How does an antibody grip a surface made largely of β-strands and crowded with carboxylates? This site, on a DUF5348 domain-containing protein from Clostridium, mixes acidic side chains with exposed backbone, hydrophobic patches and an arginine. A binder has to accommodate them all while paying for the water it strips from charged groups.

The target sequence: MEKQEFQVGDMIYCIDEDYREFEDIVVSVELERDGTICYTGDNGWDFFKEDIGKEIFRTREERSKFLSRP

The starting antibody Fv: VH: QVQLQQPGAELVKPGASVKLSCKASGYTFTSYFMHWVKQRPGRGLEWIGRINPRYGGAAYNEKFKSKATLTVDKPSSTAYMALSSLTSADSAVYYCARQNVLRIRSEFYWGQGTTLTVSS VL: QAVVTQESALTTSPGETVTLTCRSSTGAVRDHDRVNWVQEKPDHLFTGLIGGTSDRAPGVPARFSGSLIGDKAALTITGGQTEDEAIYFCALKYRYLTVFGGGTKLTVL

Predicted structure:
């Protein structure tokens, strides 16, 4: 069973396909049939734990570290 | 009784703007995304975008970002799509469709559509 | 940009089983791609049939079923009826973007 990484109301720090930064709020957390968790932001963006550390970050600092990597 | 009321038709001139409405009733307006979809004859369905009425967060198909603006009026439970700089390519039927924010397996519930005609 | 592909047309007969498919240009269709199936009947009557791969909307007949078959999403109509003659669209979700397929015209003869 997948561990829940965010709760409804959590602020998330994001980057888009062009590495532009934006913030959003988790508005939905739902368990899929295969045991994965689907998170949905206020803008309707669906994301998963695999996106954490890549496009979705827990803090502004983690996002900044990702963006400054070589 | 879930209802999404859209005007049946709109006639506008090229170069003008229009604001299409979708009045929701029979459910909690802020619990459902509102989607907008374009249909031209023989061209299938094109997703324009969606808005979360609760916080106003919206997402758009890149093709429509400079054409469409989605807004809501919570007190009247009404969603709006403004279309700018109209051309004959914008003549189409436009639907609103709602989808439950909290259920990833939810279906769309569709309005009856507004036929937009852009003509001199 | 992701492209969702459906058969352009299929023909069946009353009582037969027919399967419509929905393919993604980005890879195999997965449960979390939020597969939706929508029926269009004359006078622009759109009815949501299936959400989340296989969940039938309230009031939709049990002969409609959704599934994943191989790399594609599928809508199966078991024991098709003449009133099932319609255009069927699938939709997939890619992060924030929803993409409709081109639609399958189902003829019931």

The structures and outcomes here are a model's predictions, unverified by experiment. H: and L: mark the antibody's heavy and light chains, target residues have no prefix, and numbering is sequential along each chain. Each variant is built on and compared with the current lead, initially the starting design.

The first variant, H:Phe33His + L:Asp31Glu, is expected to be a weaker binder. In the current lead, H:Phe33 rests against Thr40 and Gly44, while L:Asp31 pairs with Arg33 close to the like-charged Glu32. The variant cannot be placed reliably on the target, so neither replacement can be singled out.

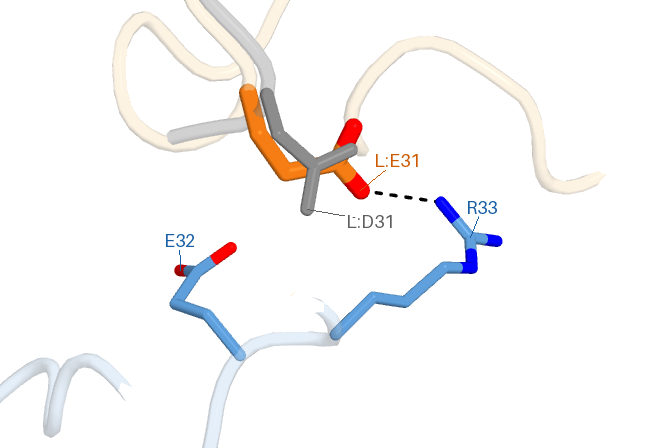
L:Asp31Glu near Glu32 and Arg33, with the old side chain gray, the new one orange and target residues blue. Here and below, any dashes link polar atoms that lie close in one sampled model; a bond that most other predictions lack is treated as absent in the text.

L:Lys93Arg is also expected to give a weaker binder. This CDR-L3 lysine forms a salt bridge with Asp46 and hydrogen-bonds to the Gly44 backbone. Arginine keeps the charge but yields no dependable pose, perhaps because its broad guanidinium fits poorly between those partners.

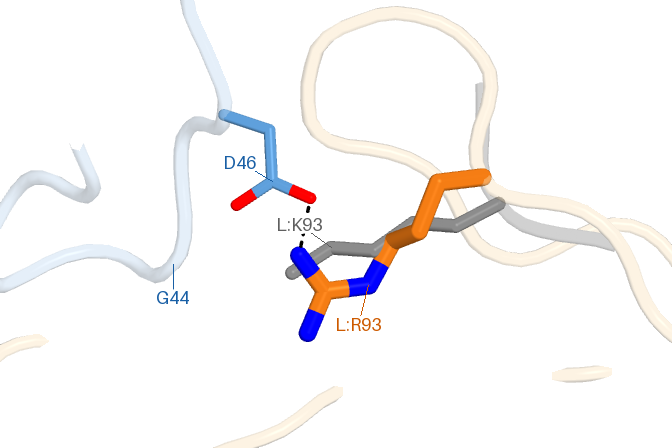
L:Lys93Arg beside Gly44 and Asp46.

With H:Phe33Pro, the expectation is a weaker binder. Proline removes the aromatic ring covering Thr40 and Gly44 and constrains the CDR-H1 backbone. Either could matter, but the complex is too uncertain to tell.

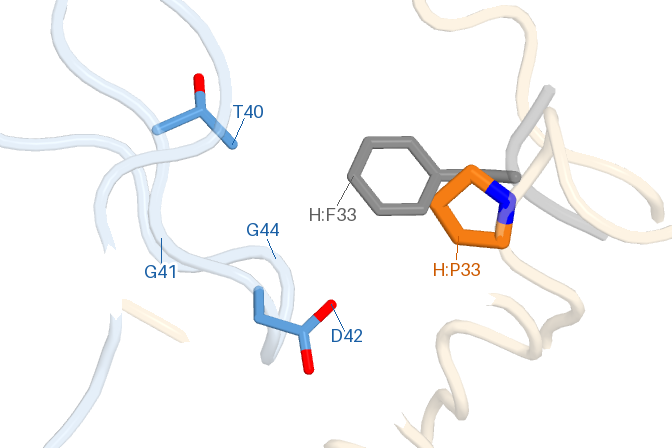
H:Phe33Pro with Thr40, Gly41, Asp42 and Gly44.

In CDR-H2, H:Tyr55Ile is expected to make a weaker binder. The tyrosine lies against Val27 and Asp42, and no clear binding mode emerges with isoleucine. A shorter, branched side chain may fail to span that patch.

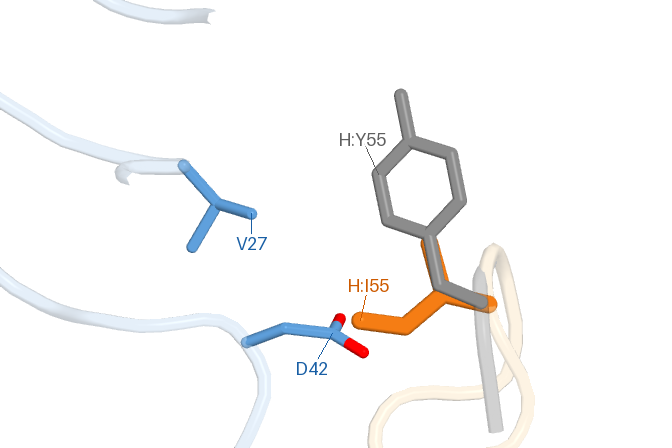
H:Tyr55Ile near Val27 and Asp42, with the variant laid onto the earlier pose.

L:Asp55His + L:Arg95Gln is expected to be a stronger binder and becomes the current lead. It gives up the salt bridges from L:Asp55 to Arg33 and from L:Arg95 to Glu55, along with a backbone hydrogen bond to Asp46. The histidine finds no lasting partner, while the glutamine sits against Glu17 and Trp45.

Elsewhere, H:Leu102 meets Glu30, and H:Arg103 gains a backbone hydrogen bond to Glu30 and a salt bridge to Glu32. Like charges also separate: H:Arg105 from Arg33, and L:Asp31 from Glu32. These indirect changes may outweigh the losses.

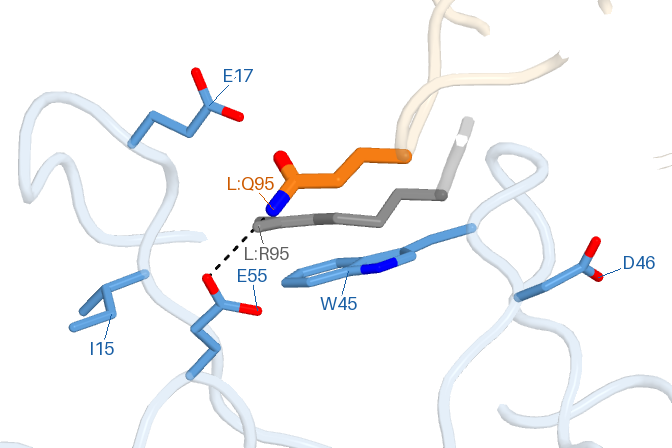
L:Arg95Gln among Ile15, Glu17, Trp45, Asp46 and Glu55.

A weaker binder is expected from H:Ala58Leu. Alanine and leucine both only graze Asn43, so the added bulk gains nothing visible. L:Lys93 loses its close fit against Asp46, but the local contacts do not explain the result.

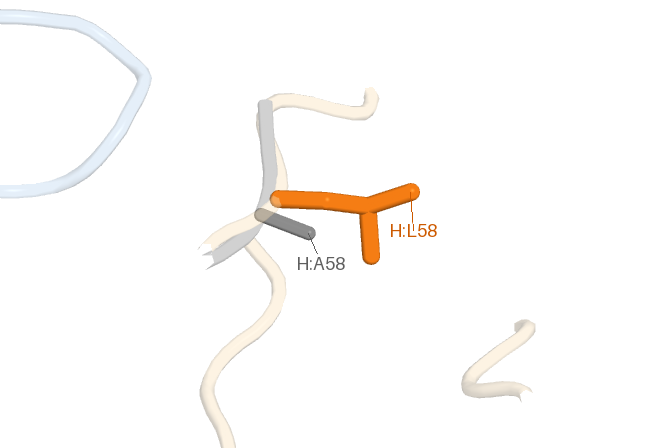
H:Ala58Leu, with no target residue close enough to draw.

H:Ala58Thr + L:Gln95Arg is expected to be a stronger binder, and both replacements are carried forward. Threonine still only brushes Asn43. The restored arginine keeps Trp45 and trades the Glu17 contact for its salt bridge to Glu55, while L:Arg34 settles against Asp46. The recovered charge pair plausibly helps, though its effect cannot be separated from the threonine's.

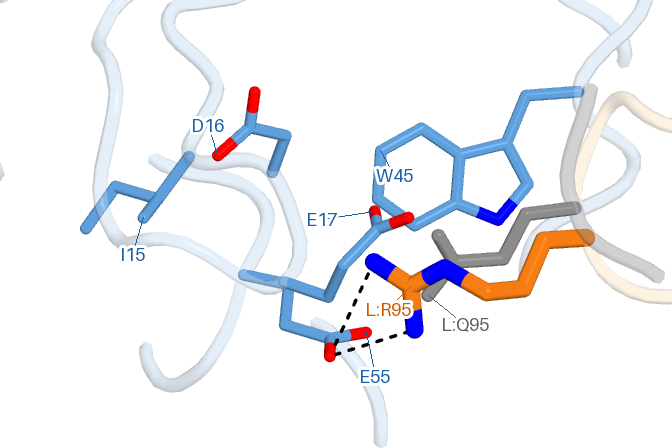
L:Gln95Arg with Ile15, Asp16, Glu17, Trp45 and Glu55.

H:Phe33Trp is expected to be a weaker binder. Tryptophan keeps Thr40 and Gly44 and adds a hydrogen bond to the Asp42 backbone, and the light chain gains contacts with Arg33, Thr40 and Gly44. However, H:Gly56 loses its backbone hydrogen bond to Asp42, and packing is lost between H:Ile104 and Glu30 and between L:Arg34 and Asp46. The larger ring may fit only at the expense of other contacts.

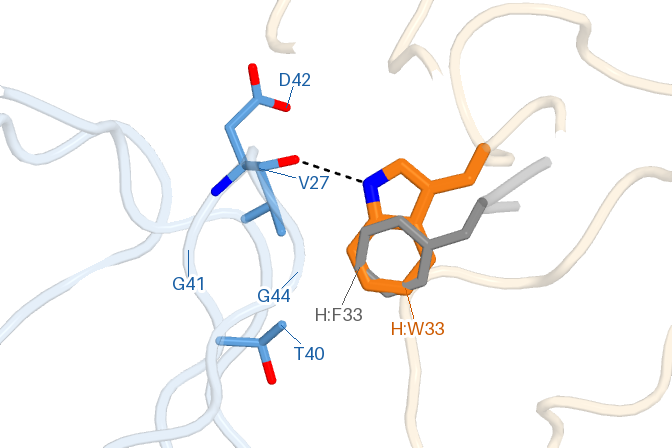
H:Phe33Trp near Val27, Thr40, Asp42 and Gly44.

For H:Phe33Leu + H:Tyr55Phe, the expectation is a much weaker binder. Leucine scarcely reaches Asn43 and Gly44, and phenylalanine keeps only the packing against Asp42, losing Ile25 and Val27. The antibody shifts, detaching H:Asn52 and H:Gly56 from Asp42. New salt bridges form to Asp42, Glu30 and Asp34, but apparently cannot make up for the lost fit.

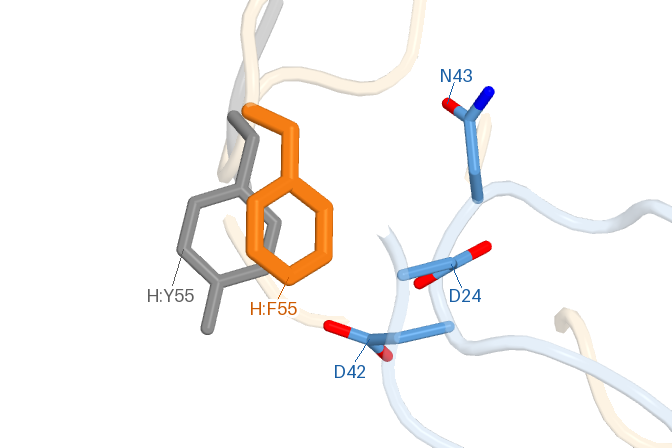
H:Tyr55Phe near Asp24, Asp42 and Asn43, with the old binder laid onto the new pose.

L:His32Arg, in CDR-L1, is expected to give a stronger binder and becomes the current lead. Arginine preserves the contact with Phe48 and adds a salt bridge to Glu50, although L:Arg34 and L:Lys93 no longer press against Asp46. Its long side chain seems well suited to lying against an aromatic ring while delivering charge to a nearby acid.

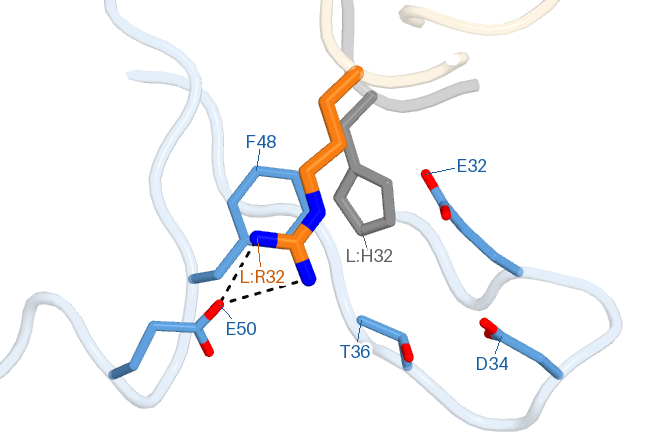
L:His32Arg with Glu32, Asp34, Thr36, Phe48 and Glu50.

A much weaker binder is expected from H:Phe33Tyr + H:Tyr55Trp. The original rings cover Thr40 and Gly44, and Ile25, Val27 and Asp42, respectively. Enlarging both leaves no trustworthy pose, suggesting that aromatic character alone is not enough.

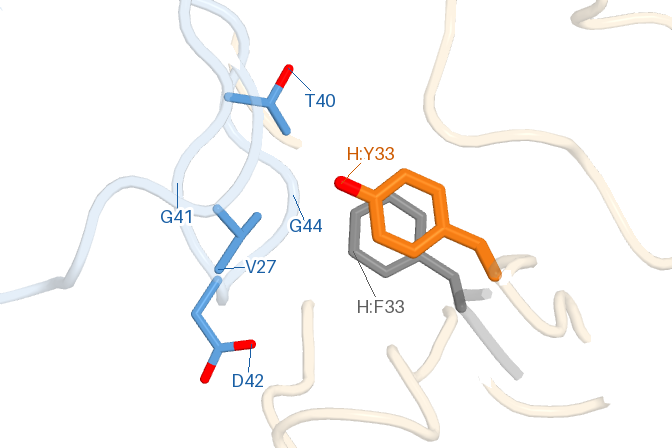
H:Phe33Tyr beside Val27, Thr40, Asp42 and Gly44.

H:Arg105Tyr is expected to bind about as well as the current lead and is not kept. This CDR-H3 arginine no longer has a consistent target partner, and tyrosine only skims Glu30, so little appears lost or gained.

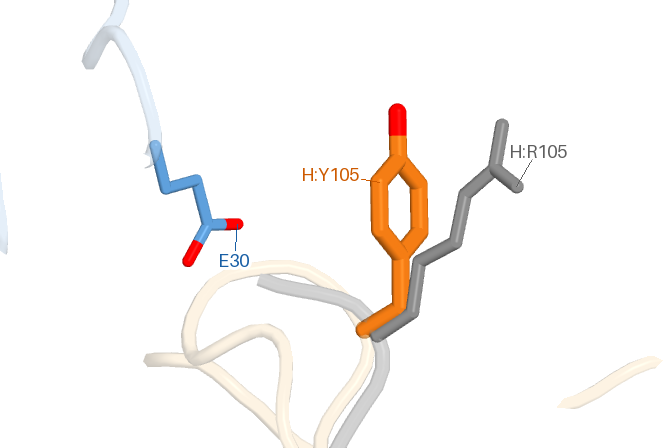
H:Arg105Tyr near Glu30.

H:Asn52Arg + H:Arg103Lys is expected to be a much weaker binder. H:Asn52 nestles against Asp42 and hydrogen-bonds to it, while H:Arg103 engages Glu30, Glu32 and Cys38. The variant has no well-defined pose, leaving the cause unresolved, but extra positive charge is evidently no guarantee on this acidic surface.

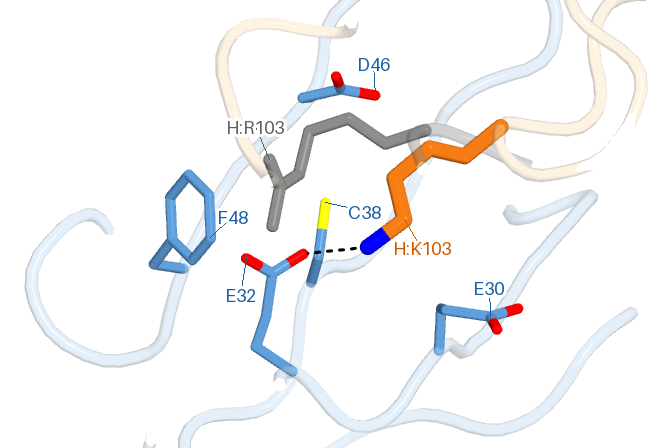
H:Arg103Lys among Glu30, Glu32, Cys38, Asp46 and Phe48.

H:Val101Ile leaves expected binding essentially unchanged, so valine stays. Valine makes only glancing contact with Ser28 and Thr40, whereas isoleucine fits against Val27 and Thr40. The contacts do not explain why that closer fit brings no benefit.

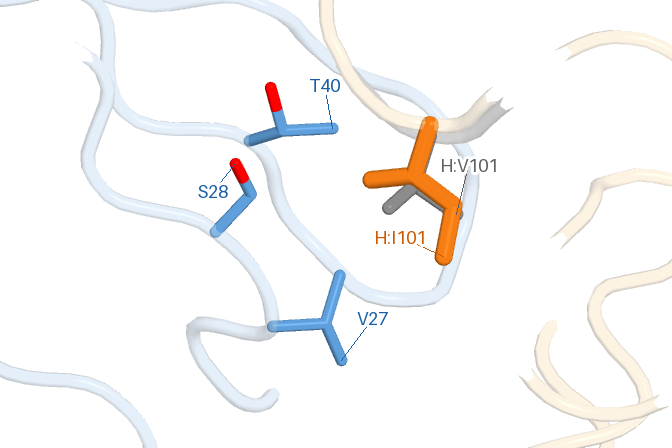
H:Val101Ile with Val27, Ser28 and Thr40.

With H:Ser31Asp, binding is expected to stay about the same, and the current lead stands. Neither side chain holds a contact with the target, which probably explains why the added negative charge is tolerated.

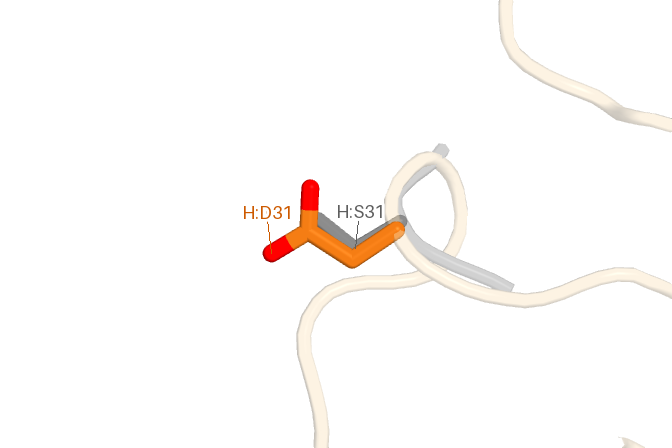
H:Ser31Asp, with no target residue within drawing distance.

H:Tyr55Arg + L:Arg34Tyr is expected to make a much weaker binder. It removes both the ring lying across Ile25, Val27 and Asp42 and the light-chain charge paired with Asp46. No reliable complex emerges, and either loss could be responsible.

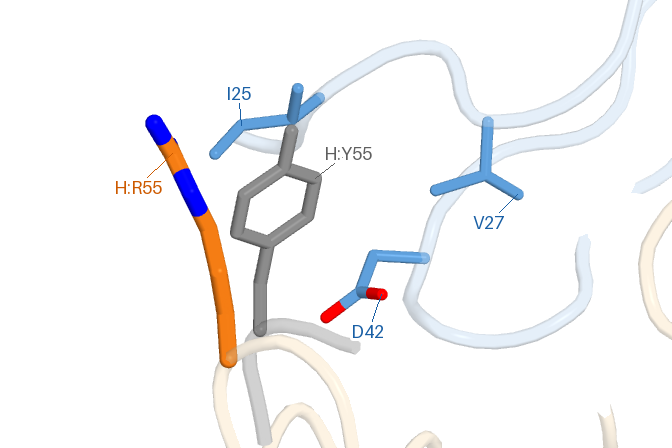
H:Tyr55Arg near Ile25, Val27 and Asp42, with the variant laid onto the earlier pose.

H:Arg54Ile + H:Arg103Gly is expected to be a stronger binder and becomes the current lead. Isoleucine, like the arginine before it, only grazes Val27 and Asp42. Glycine keeps the backbone hydrogen bond to Glu30 but surrenders the Glu32 salt bridge and the Cys38 contact.

L:Arg34 now pairs with Glu30 and Glu32, and L:Ser54 hydrogen-bonds to Arg33, while H:Tyr55 and H:Gly56 lose backbone hydrogen bonds to Asp42. Removing H:Arg103 may open the acidic cluster to L:Arg34, though neither replacement is tested alone.

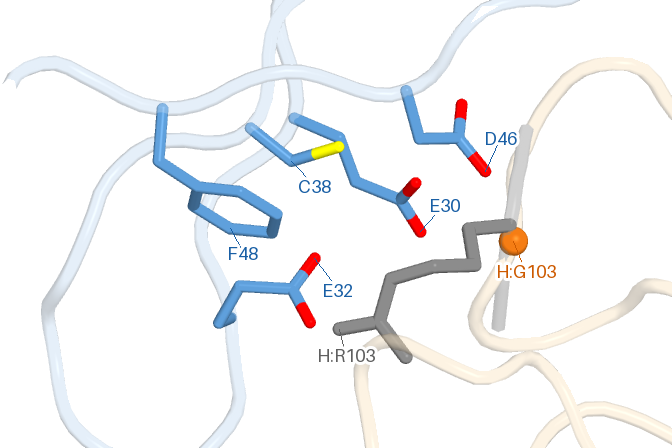
H:Arg103Gly among Glu30, Glu32, Cys38, Asp46 and Phe48.

This last variant is the best overall and is expected to be a much stronger binder than the starting design, with a confidently predicted interface. It carries H:Arg54Ile + H:Ala58Thr + H:Arg103Gly + L:His32Arg + L:Asp55His.

Its sequence: VH: QVQLQQPGAELVKPGASVKLSCKASGYTFTSYFMHWVKQRPGRGLEWIGRINPIYGGTAYNEKFKSKATLTVDKPSSTAYMALSSLTSADSAVYYCARQNVLGIRSEFYWGQGTTLTVSS VL: QAVVTQESALTTSPGETVTLTCRSSTGAVRDRDRVNWVQEKPDHLFTGLIGGTSHRAPGVPARFSGSLIGDKAALTITGGQTEDEAIYFCALKYRYLTVFGGGTKLTVL

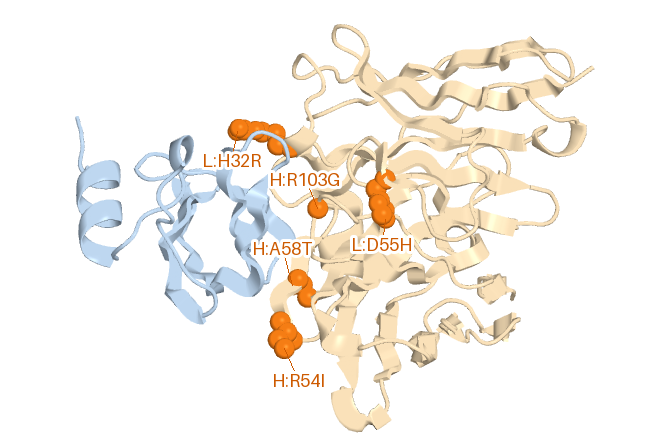
The final complex, with the target pale blue, the binder pale orange and side chains that differ from the start as orange spheres.

What does this target want? The predictions favor precisely placed positive charges on the light chain: L:Arg34 among Glu30, Glu32 and Asp46, and L:Lys93 between Asp46 and the Gly44 backbone. Arginine also suits places where an aromatic ring adjoins an acid, as with L:Arg32 at Phe48 and Glu50, and L:Arg95 at Trp45 and Glu55. Nearby, L:Tyr96 covers Phe22, Asn43 and Trp45.

On the heavy chain, they favor phenylalanine at H:33 over Gly44, tyrosine at H:55 across Ile25 and Val27, and the small, polar H:Asn52 at Asp42. CDR-H3 holds Glu30 through the backbone of H:Gly103 and H:Ile104, supported by packing from H:Leu102 and H:Ile104.

The predictions argue against resizing the rings at H:33 and H:55, exchanging L:Lys93 for arginine, or placing leucine at H:58. Edge positions such as H:31 and H:105 seem to offer little, and a new salt bridge or hydrogen bond looks worthwhile only when the surrounding fit largely survives.